The target is a bacterial DUF2958 domain-containing protein.

Target sequence: MKLITKEIQKILPPLYAQEDISTAKKMVYAKFFTPWSNWTWYVMEYDPKEKLCFGYVKGFENELGYFSLEELENLKGPHGLTIERDLYFKPCKWSEVV

Starting binder sequence: SERRRILIAIFREFARILRERGIIDREEARRVFVELVKKYLGPDFDLNSEDVSSAELQLIFILSVTHIRRNYLRRNR

Structure prediction before any mutation:
């Protein structure tokens, strides 16, 4: 599944654009998730040249970090499942998704 | 669950080893990761199968390598 569409890319700020904003107030523009488990990615910033995201990752540890769009899109889960984009997600502050 | 605790242990130990040894090379990181998987899940565990544990382990690997490599390269600018 394509995780960053052209529409989402148009609204995503570049890497470091929200560096001086507190975590609670950082804007989140997209949400990805594993349909077979509890991993969640809240995307805050994106570099289309490197296809590199910055955001909040909920997994075994919950933390801000970097993740490769290509590696997430190419990951194969059980039963032919892949990482999905939440189609109902609307941009909001990080504090509003916790 | 027992499996989840094992996956968390692999995640934490892998991240620690990458940081302490300064490993940024993907092939070196993979060799370390494969040995950790064998240590915790046995020598016959198939990382290439399409099951929940293998998918979770692949996530651990790709996220840890990207995070450590990004932080290491930024610090050396």
């Amino acid at each position: 599944m394509k995780l960053i569409t052209k529409e989402i890319q148009k609204i995503l700020p570049p890497l470091y654009a929200q560096e001086d904003i507190s975590t609670a107030k950082k804007m989140v523009y997209a949400k990805f998730f594993t349909p077979w488990s509890n991993w969640t990615w809240y995307v805050m910033e994106y570099d289309p040249k490197e296809k590199l995201c910055f955001g909040y990752v909920k997994g075994f540890e919950n933390e801000l970090g970097y993740f490769s769009l290509e590696e997430l899109e190419n990951l194969k889960g059980p039963h032919g499942l892949t990482i999905e984009r939440d189609l109902y997600f609307k941009p909001c502050k990080w504090s509003e998704v916790v | 669950s027992e499996r989840r605790r094992i996956l968390i242990a692999i995640f934490r130990e892998f991240a620690r080893i990458l940081r302490e040894r300064g490993i940024i090379d993907r092939e070196e990181a993979r060799r370390v990761f494969v040995e950790l998987v064998k240590k915790y899940l046995g020598p016959d565990f198939d990382l290439n199968s399409e099951d929940v544990s293998s998918a979770e382990l692949q996530l651990i690997f790709i996220l840890s390598v990207t995070h450590i490599r990004r932080n290491y390269l930024r610090r050396n600018r």

All structures and binding effects here are computed estimates that would need confirming by experiment.

## Candidate 1

Would changing glutamate 56 and leucine 59, in the binder's third helix, both to serine be preferred? No, the starting design is predicted to bind far better.

No reliable pose emerges. Glu56 hydrogen-bonds to the target's Trp36, Ser37 and Trp39, while Leu59 rests against its Trp39, Trp41 and Leu75. Serines are probably too short to replace them.

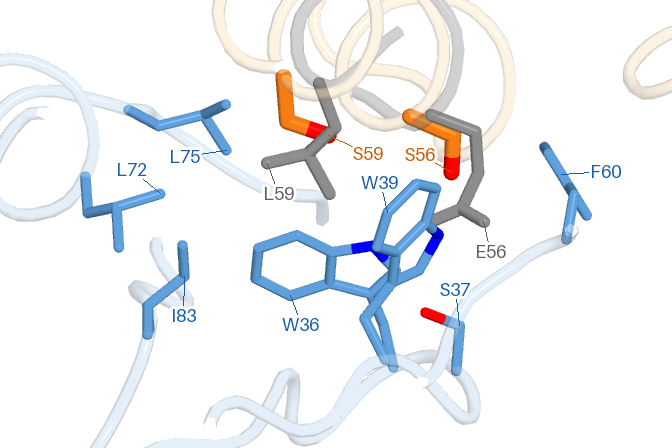
Both serines overlaid on the earlier pose near target Trp36, Ser37 and Trp39, with old side chains gray, new ones orange and target residues blue. These views use one predicted model apiece and draw its polar contacts as dashes; the text counts only contacts that most of the models share.

## Candidate 2

Are isoleucine 8 to leucine and leucine 59 to methionine likely to hurt the interaction? Yes, predicted binding falls sharply.

In the first helix, Leu8 only grazes target Phe60, which Ile8 pressed against. Met59 keeps leucine's partners and adds target Thr34, but binder Glu56 loses its hydrogen bonds. Even similar hydrophobic shapes may disturb the fit.

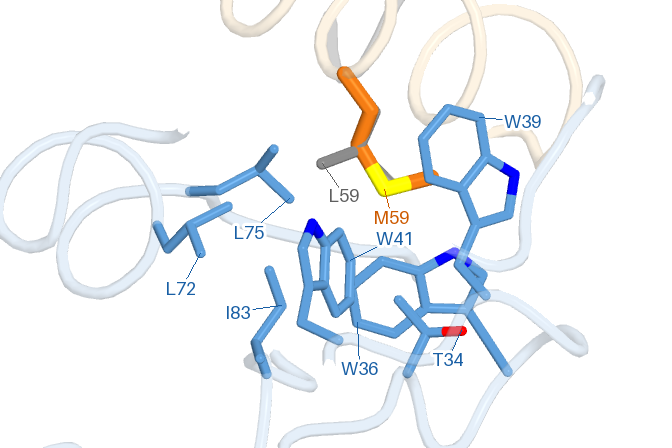
Leucine 59 to methionine among target Thr34, Trp39, Trp41 and Leu75.

## Candidate 3

Do glutamine 58 to tryptophan, isoleucine 60 to leucine, isoleucine 62 to tyrosine and arginine 70 to leucine strengthen the hold? No, modelled binding is much weaker.

Among these third-helix substitutions, Leu60 adds contact with target Trp39, but Leu70 cannot keep arginine's hydrogen bond to target Tyr16 or salt bridge to Glu50. Binder Glu56 also loses hydrogen bonds, so the cause may be shared.

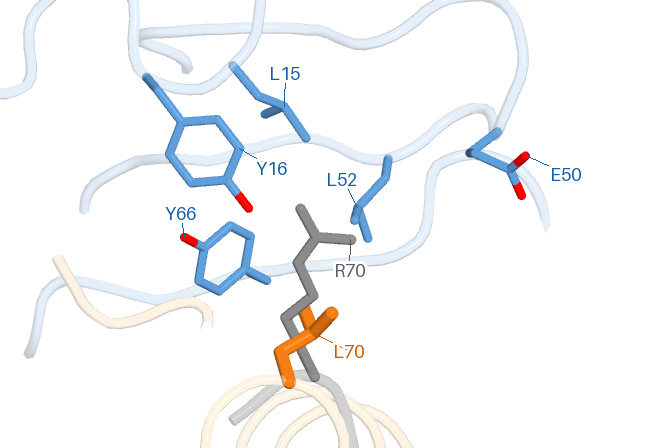
Arginine 70 to leucine near target Tyr16, Glu50, Leu52 and Tyr66.

## Candidate 4

Would aspartate 51 to leucine with leucine 63 to phenylalanine be preferred? No, the parent sequence is predicted to bind better.

Loop position 51 still just brushes target Pro78. Phe63 reaches beyond target Trp39 to Val57 and Glu63, but binder Val52 leaves target Trp36. The larger ring may shift the third helix.

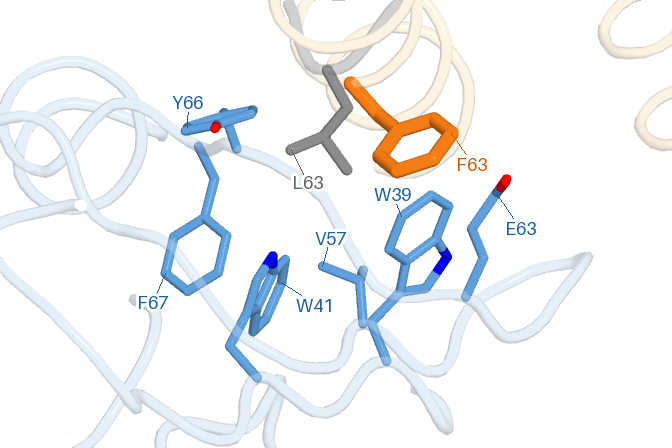
Leucine 63 to phenylalanine near target Trp39, Val57 and Glu63.

## Candidate 5

Might arginine 26 to lysine and asparagine 71 to tryptophan hurt the interaction? No, they are expected to help, and this candidate becomes the parent sequence.

Lys26, in the second helix, preserves the salt bridge to target Glu71. In the third, Asn71 skimmed target Tyr66, while Trp71 has no steady partner. These contacts do not explain the gain.

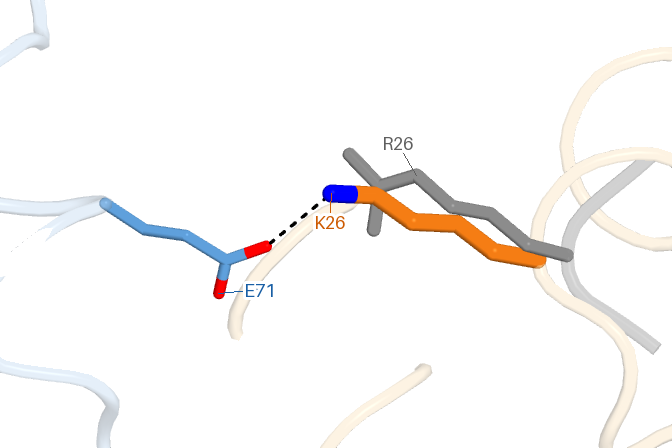
Arginine 26 to lysine beside target Glu71.

## Candidate 6

Do aspartate 51 to phenylalanine, glutamate 56 to arginine, isoleucine 62 to arginine and threonine 66 to histidine tighten binding? No, it is predicted to weaken greatly.

The binder finds no dependable pose. Arg56 reverses the charge facing target Ser37 and Trp39, while bulkier residues replace Ile62 and Thr66 against target Glu71 and Tyr66. Any of these could disrupt docking.

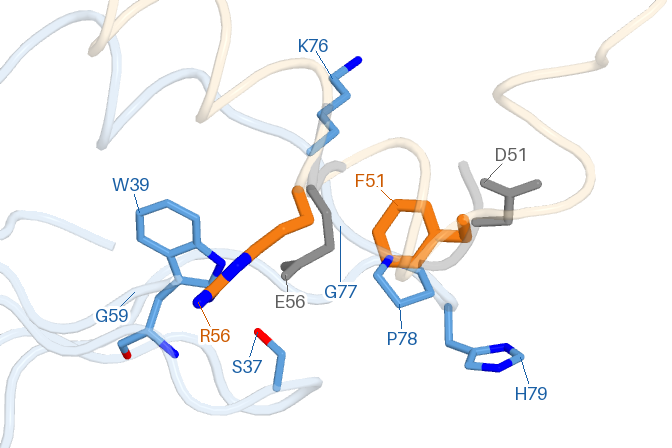
Arg56 and Phe51 overlaid on the earlier pose near target Ser37, Trp39 and Pro78.

## Candidate 7

Would phenylalanine 11 to glutamine, alanine 15 to arginine, lysine 38 to arginine and histidine 67 to asparagine be preferred? Yes, predicted binding improves, and all four carry into the new parent sequence.

Two idle positions find partners: Arg15, in the first helix, forms a salt bridge with target Glu63, and Asn67, in the third, rests on target Tyr66 and hydrogen-bonds to its backbone. Gln11 loosens phenylalanine's contact with target Glu61, and Arg38 makes no steady contact. The new polar pairings may help, though neither is tested alone.

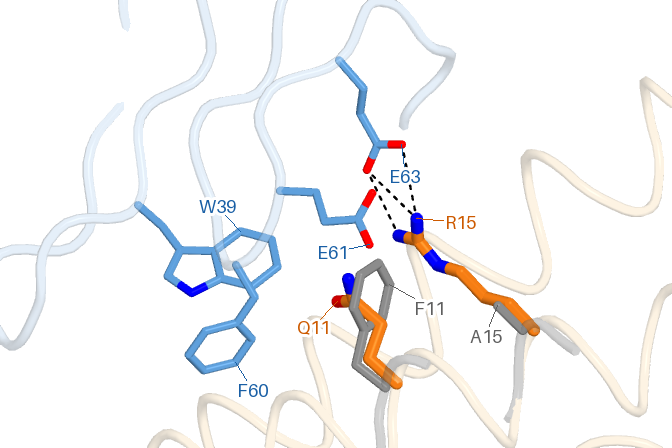
Phenylalanine 11 to glutamine and alanine 15 to arginine near target Phe60, Glu61 and Glu63.

## Candidate 8

Are glutamine 11 to valine, leucine 59 to valine, isoleucine 60 to leucine and arginine 77 to leucine likely to hurt? Yes, the computed loss is large.

Val59 keeps leucine's partners, though it may fill the space less well. At the binder's tail, Leu77 gives up arginine's salt bridge to target Glu45 and its contacts with Tyr16, Glu19 and Phe54.

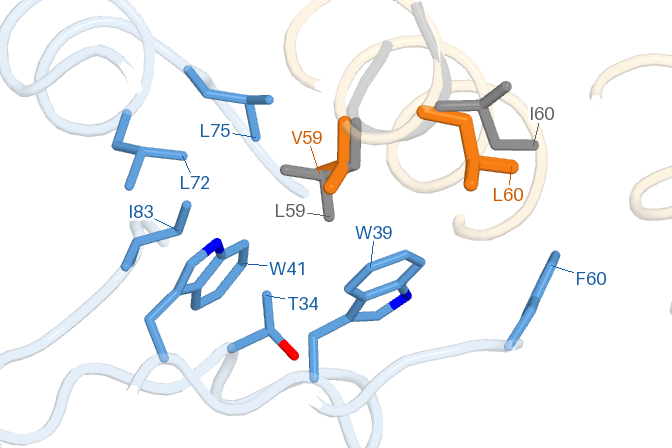
Leucine 59 to valine and isoleucine 60 to leucine near target Trp39, Trp41 and Phe60.

## Candidate 9

Do arginine 70 to glutamine and arginine 75 to lysine strengthen the hold? No, predicted binding stays roughly level.

Both positions lose their bonds to target Tyr16 and Glu50, suggesting these are dispensable. Gln70 still lies against target Leu52 and Tyr66, which may matter more than charge.

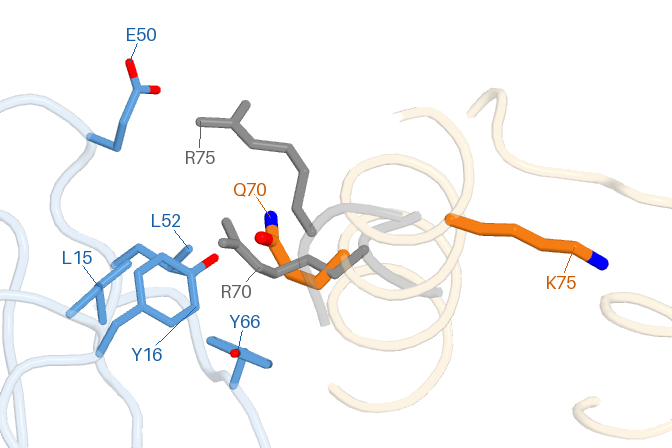
Arginine 70 to glutamine and arginine 75 to lysine near target Tyr16, Glu50 and Tyr66.

## Candidate 10

Would arginine 4 to glutamate, isoleucine 8 to arginine, leucine 63 to isoleucine and arginine 70 to aspartate be preferred? No, the prediction favors the parent sequence.

Glu4 and Arg8 stay on target Phe60, but Ile63 loses leucine's close fit against target Trp39 and Val57. Of arginine's target partners, short Asp70 keeps only Tyr66, and its charge may repel Glu50.

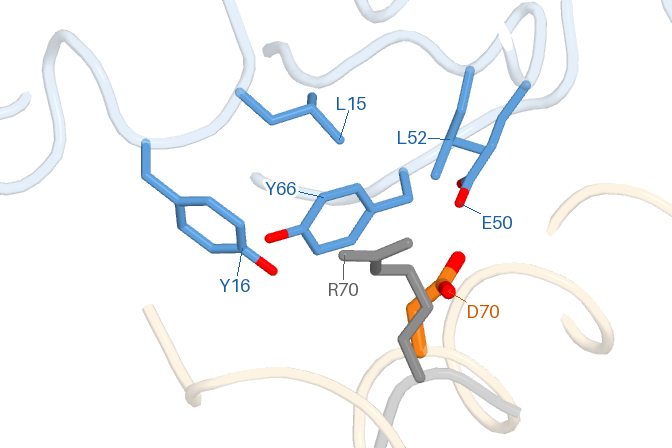
Arginine 70 to aspartate near target Glu50, Leu52 and Tyr66.

## Candidate 11

Could arginine 12 to tyrosine and asparagine 76 to phenylalanine hurt the interaction? No, it is expected to stay about the same.

Tyr12 drops the first helix's salt bridge to target Glu61, while Phe76, in the tail, settles against target Tyr66. The effects may cancel, or both may be small.

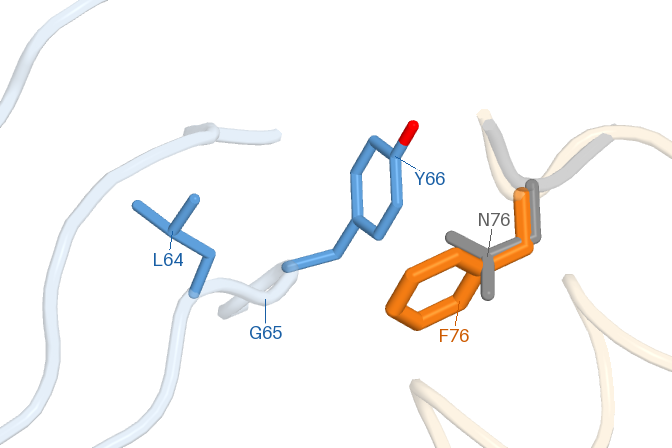
Asparagine 76 to phenylalanine beside target Tyr66.

## Candidate 12

Do glutamine 11 to alanine and alanine 55 to glutamate strengthen binding? No, it is modelled as far weaker.

Ala55 sat against target Trp36, whereas Glu55 meets Gly77 and Pro78 instead. Ala11 touches target Phe60, but binder Leu7 and Ile8 leave that ring, and Val52 leaves target Trp36. A longer, charged residue at 55 may displace the binder.

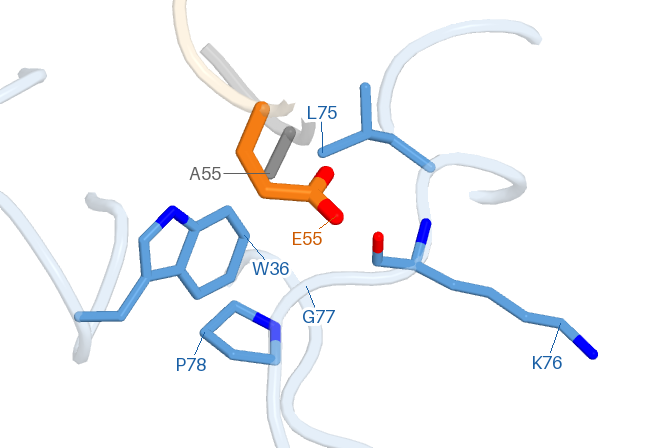
Alanine 55 to glutamate near target Trp36, Gly77 and Pro78.

## Candidate 13

Would glutamine 11 to tyrosine, glutamine 58 to tryptophan, leucine 59 to tyrosine and isoleucine 60 to tryptophan be preferred? No, the parent sequence is far ahead in predicted binding.

No convincing pose is found. Leu59 and Ile60 already fit against the target's Trp39, Trp41 and Phe60, so added rings probably crowd the interface.

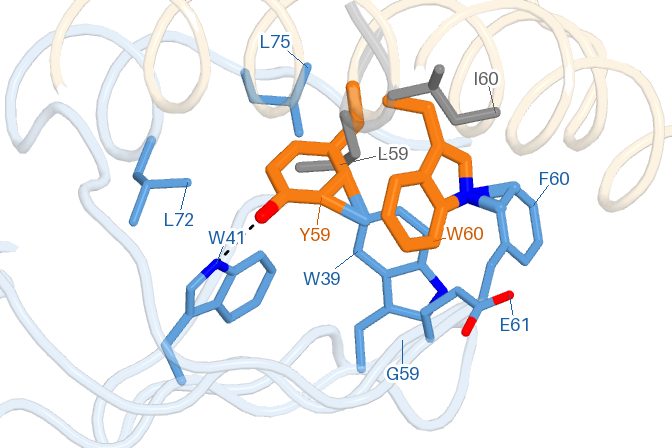
Leucine 59 to tyrosine and isoleucine 60 to tryptophan near target Trp39, Trp41 and Phe60.

## Candidate 14

Are glutamine 11 to isoleucine, isoleucine 60 to tryptophan, isoleucine 62 to lysine and arginine 70 to histidine likely to hurt? Yes, predicted binding drops steeply.

His70 keeps arginine's partners except target Glu50. Trp60 spreads from target Phe60 onto Trp39 and Glu61, while binder Ile8 and Leu63 lose their places on Phe60 and Trp39, respectively. The bulky ring may push its neighbors aside.

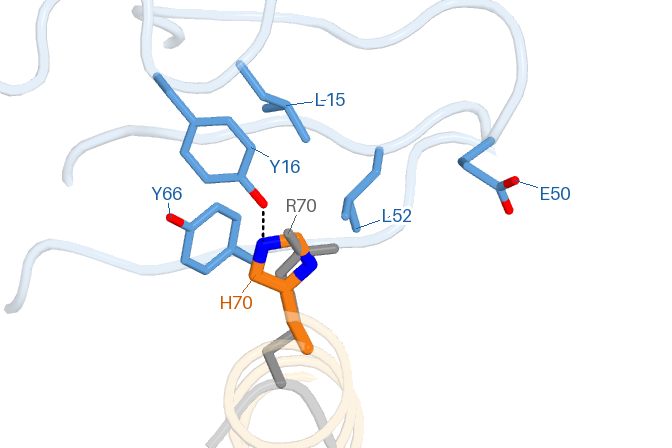
Arginine 70 to histidine near target Tyr16, Leu52 and Tyr66.

## Candidate 15

Do arginine 15 to phenylalanine and arginine 75 to lysine improve the hold? No, computed binding hardly moves.

Neither new residue keeps steady contact, so the salt bridges to target Glu63 and Glu50 disappear. Arg15's bridge therefore seems unlikely to explain candidate 7's gain by itself.

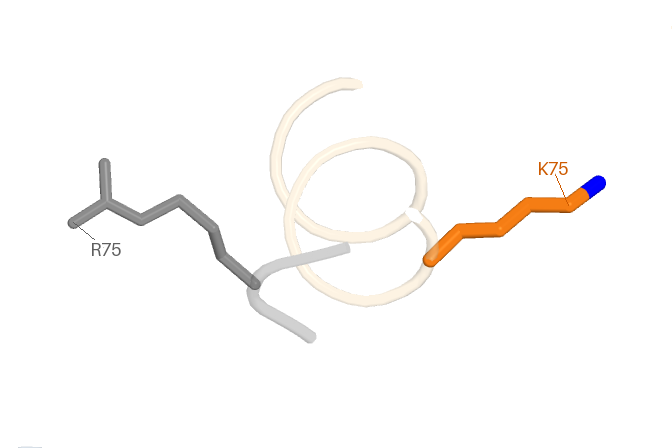
Arginine 75 to lysine, with the old binder overlaid on the new pose and no target residue close enough to draw.

## Candidate 16

Would lysine 26 to glutamine with glutamine 58 to methionine be preferred? No, neither version is predicted to bind better.

Neutral Gln26 gives up the salt bridge to target Glu71, which appears optional. Met58, like glutamine, only skims target Leu75.

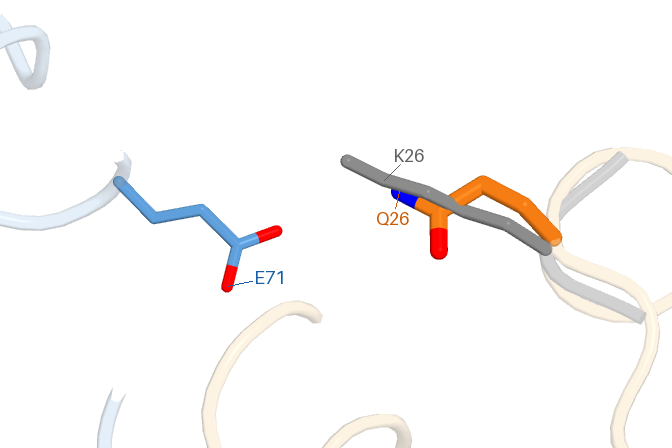
Lysine 26 to glutamine beside target Glu71.

## Candidate 17

Might glutamate 56 to tyrosine, isoleucine 62 to alanine, leucine 63 to isoleucine and asparagine 67 to phenylalanine hurt? Yes, the expected loss is large.

Tyr56 loses the hydrogen bond to target Ser37, and Phe67 the one to target Tyr66's backbone. Ile63 trades target Trp39 and Val57 for Trp41. The rings probably cannot make up for the lost polar anchors.

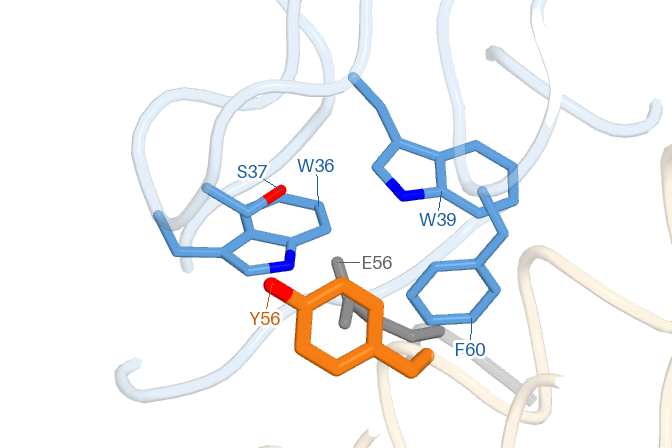
Glutamate 56 to tyrosine near target Ser37, Trp39 and Phe60.

## What the predictions favor

Candidate 7, which includes candidate 5's substitutions, is the best overall and is predicted to bind far better than the start.

Final binder sequence: SERRRILIAIQREFRRILRERGIIDKEEARRVFVELVRKYLGPDFDLNSEDVSSAELQLIFILSVTNIRRWYLRRNR

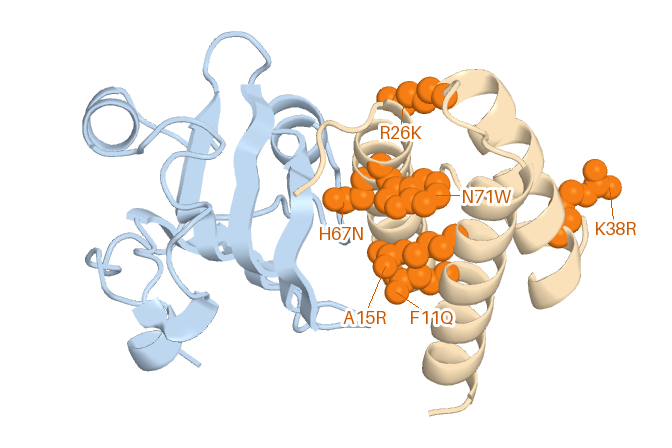
The final complex, with the target pale blue, the binder pale orange and side chains that differ from the start as orange spheres.

The predictions favor a closely fitted third helix on the target's aromatic surface. That means small Val52 and Ala55 against target Trp36, leucines at 59 and 63 against Trp39, and Ile60 against Phe60, supported by the binder's Leu7 and Ile8. Hydrogen-bonding side chains suit binder positions 56 and 67: glutamate toward target Ser37 and asparagine toward Tyr66's backbone.

Salt bridges from binder positions 12, 15, 26, 70 and 75 appear more negotiable, while the one from Arg77 is lost only in a much weaker candidate. Substitutions always come in groups, so individual roles remain inferences. Still, the predictions argue against acidic residues at 55 or 70, replacing Glu56, and enlarging, shrinking or reshaping the hydrophobic side chains at 59, 60 and 63.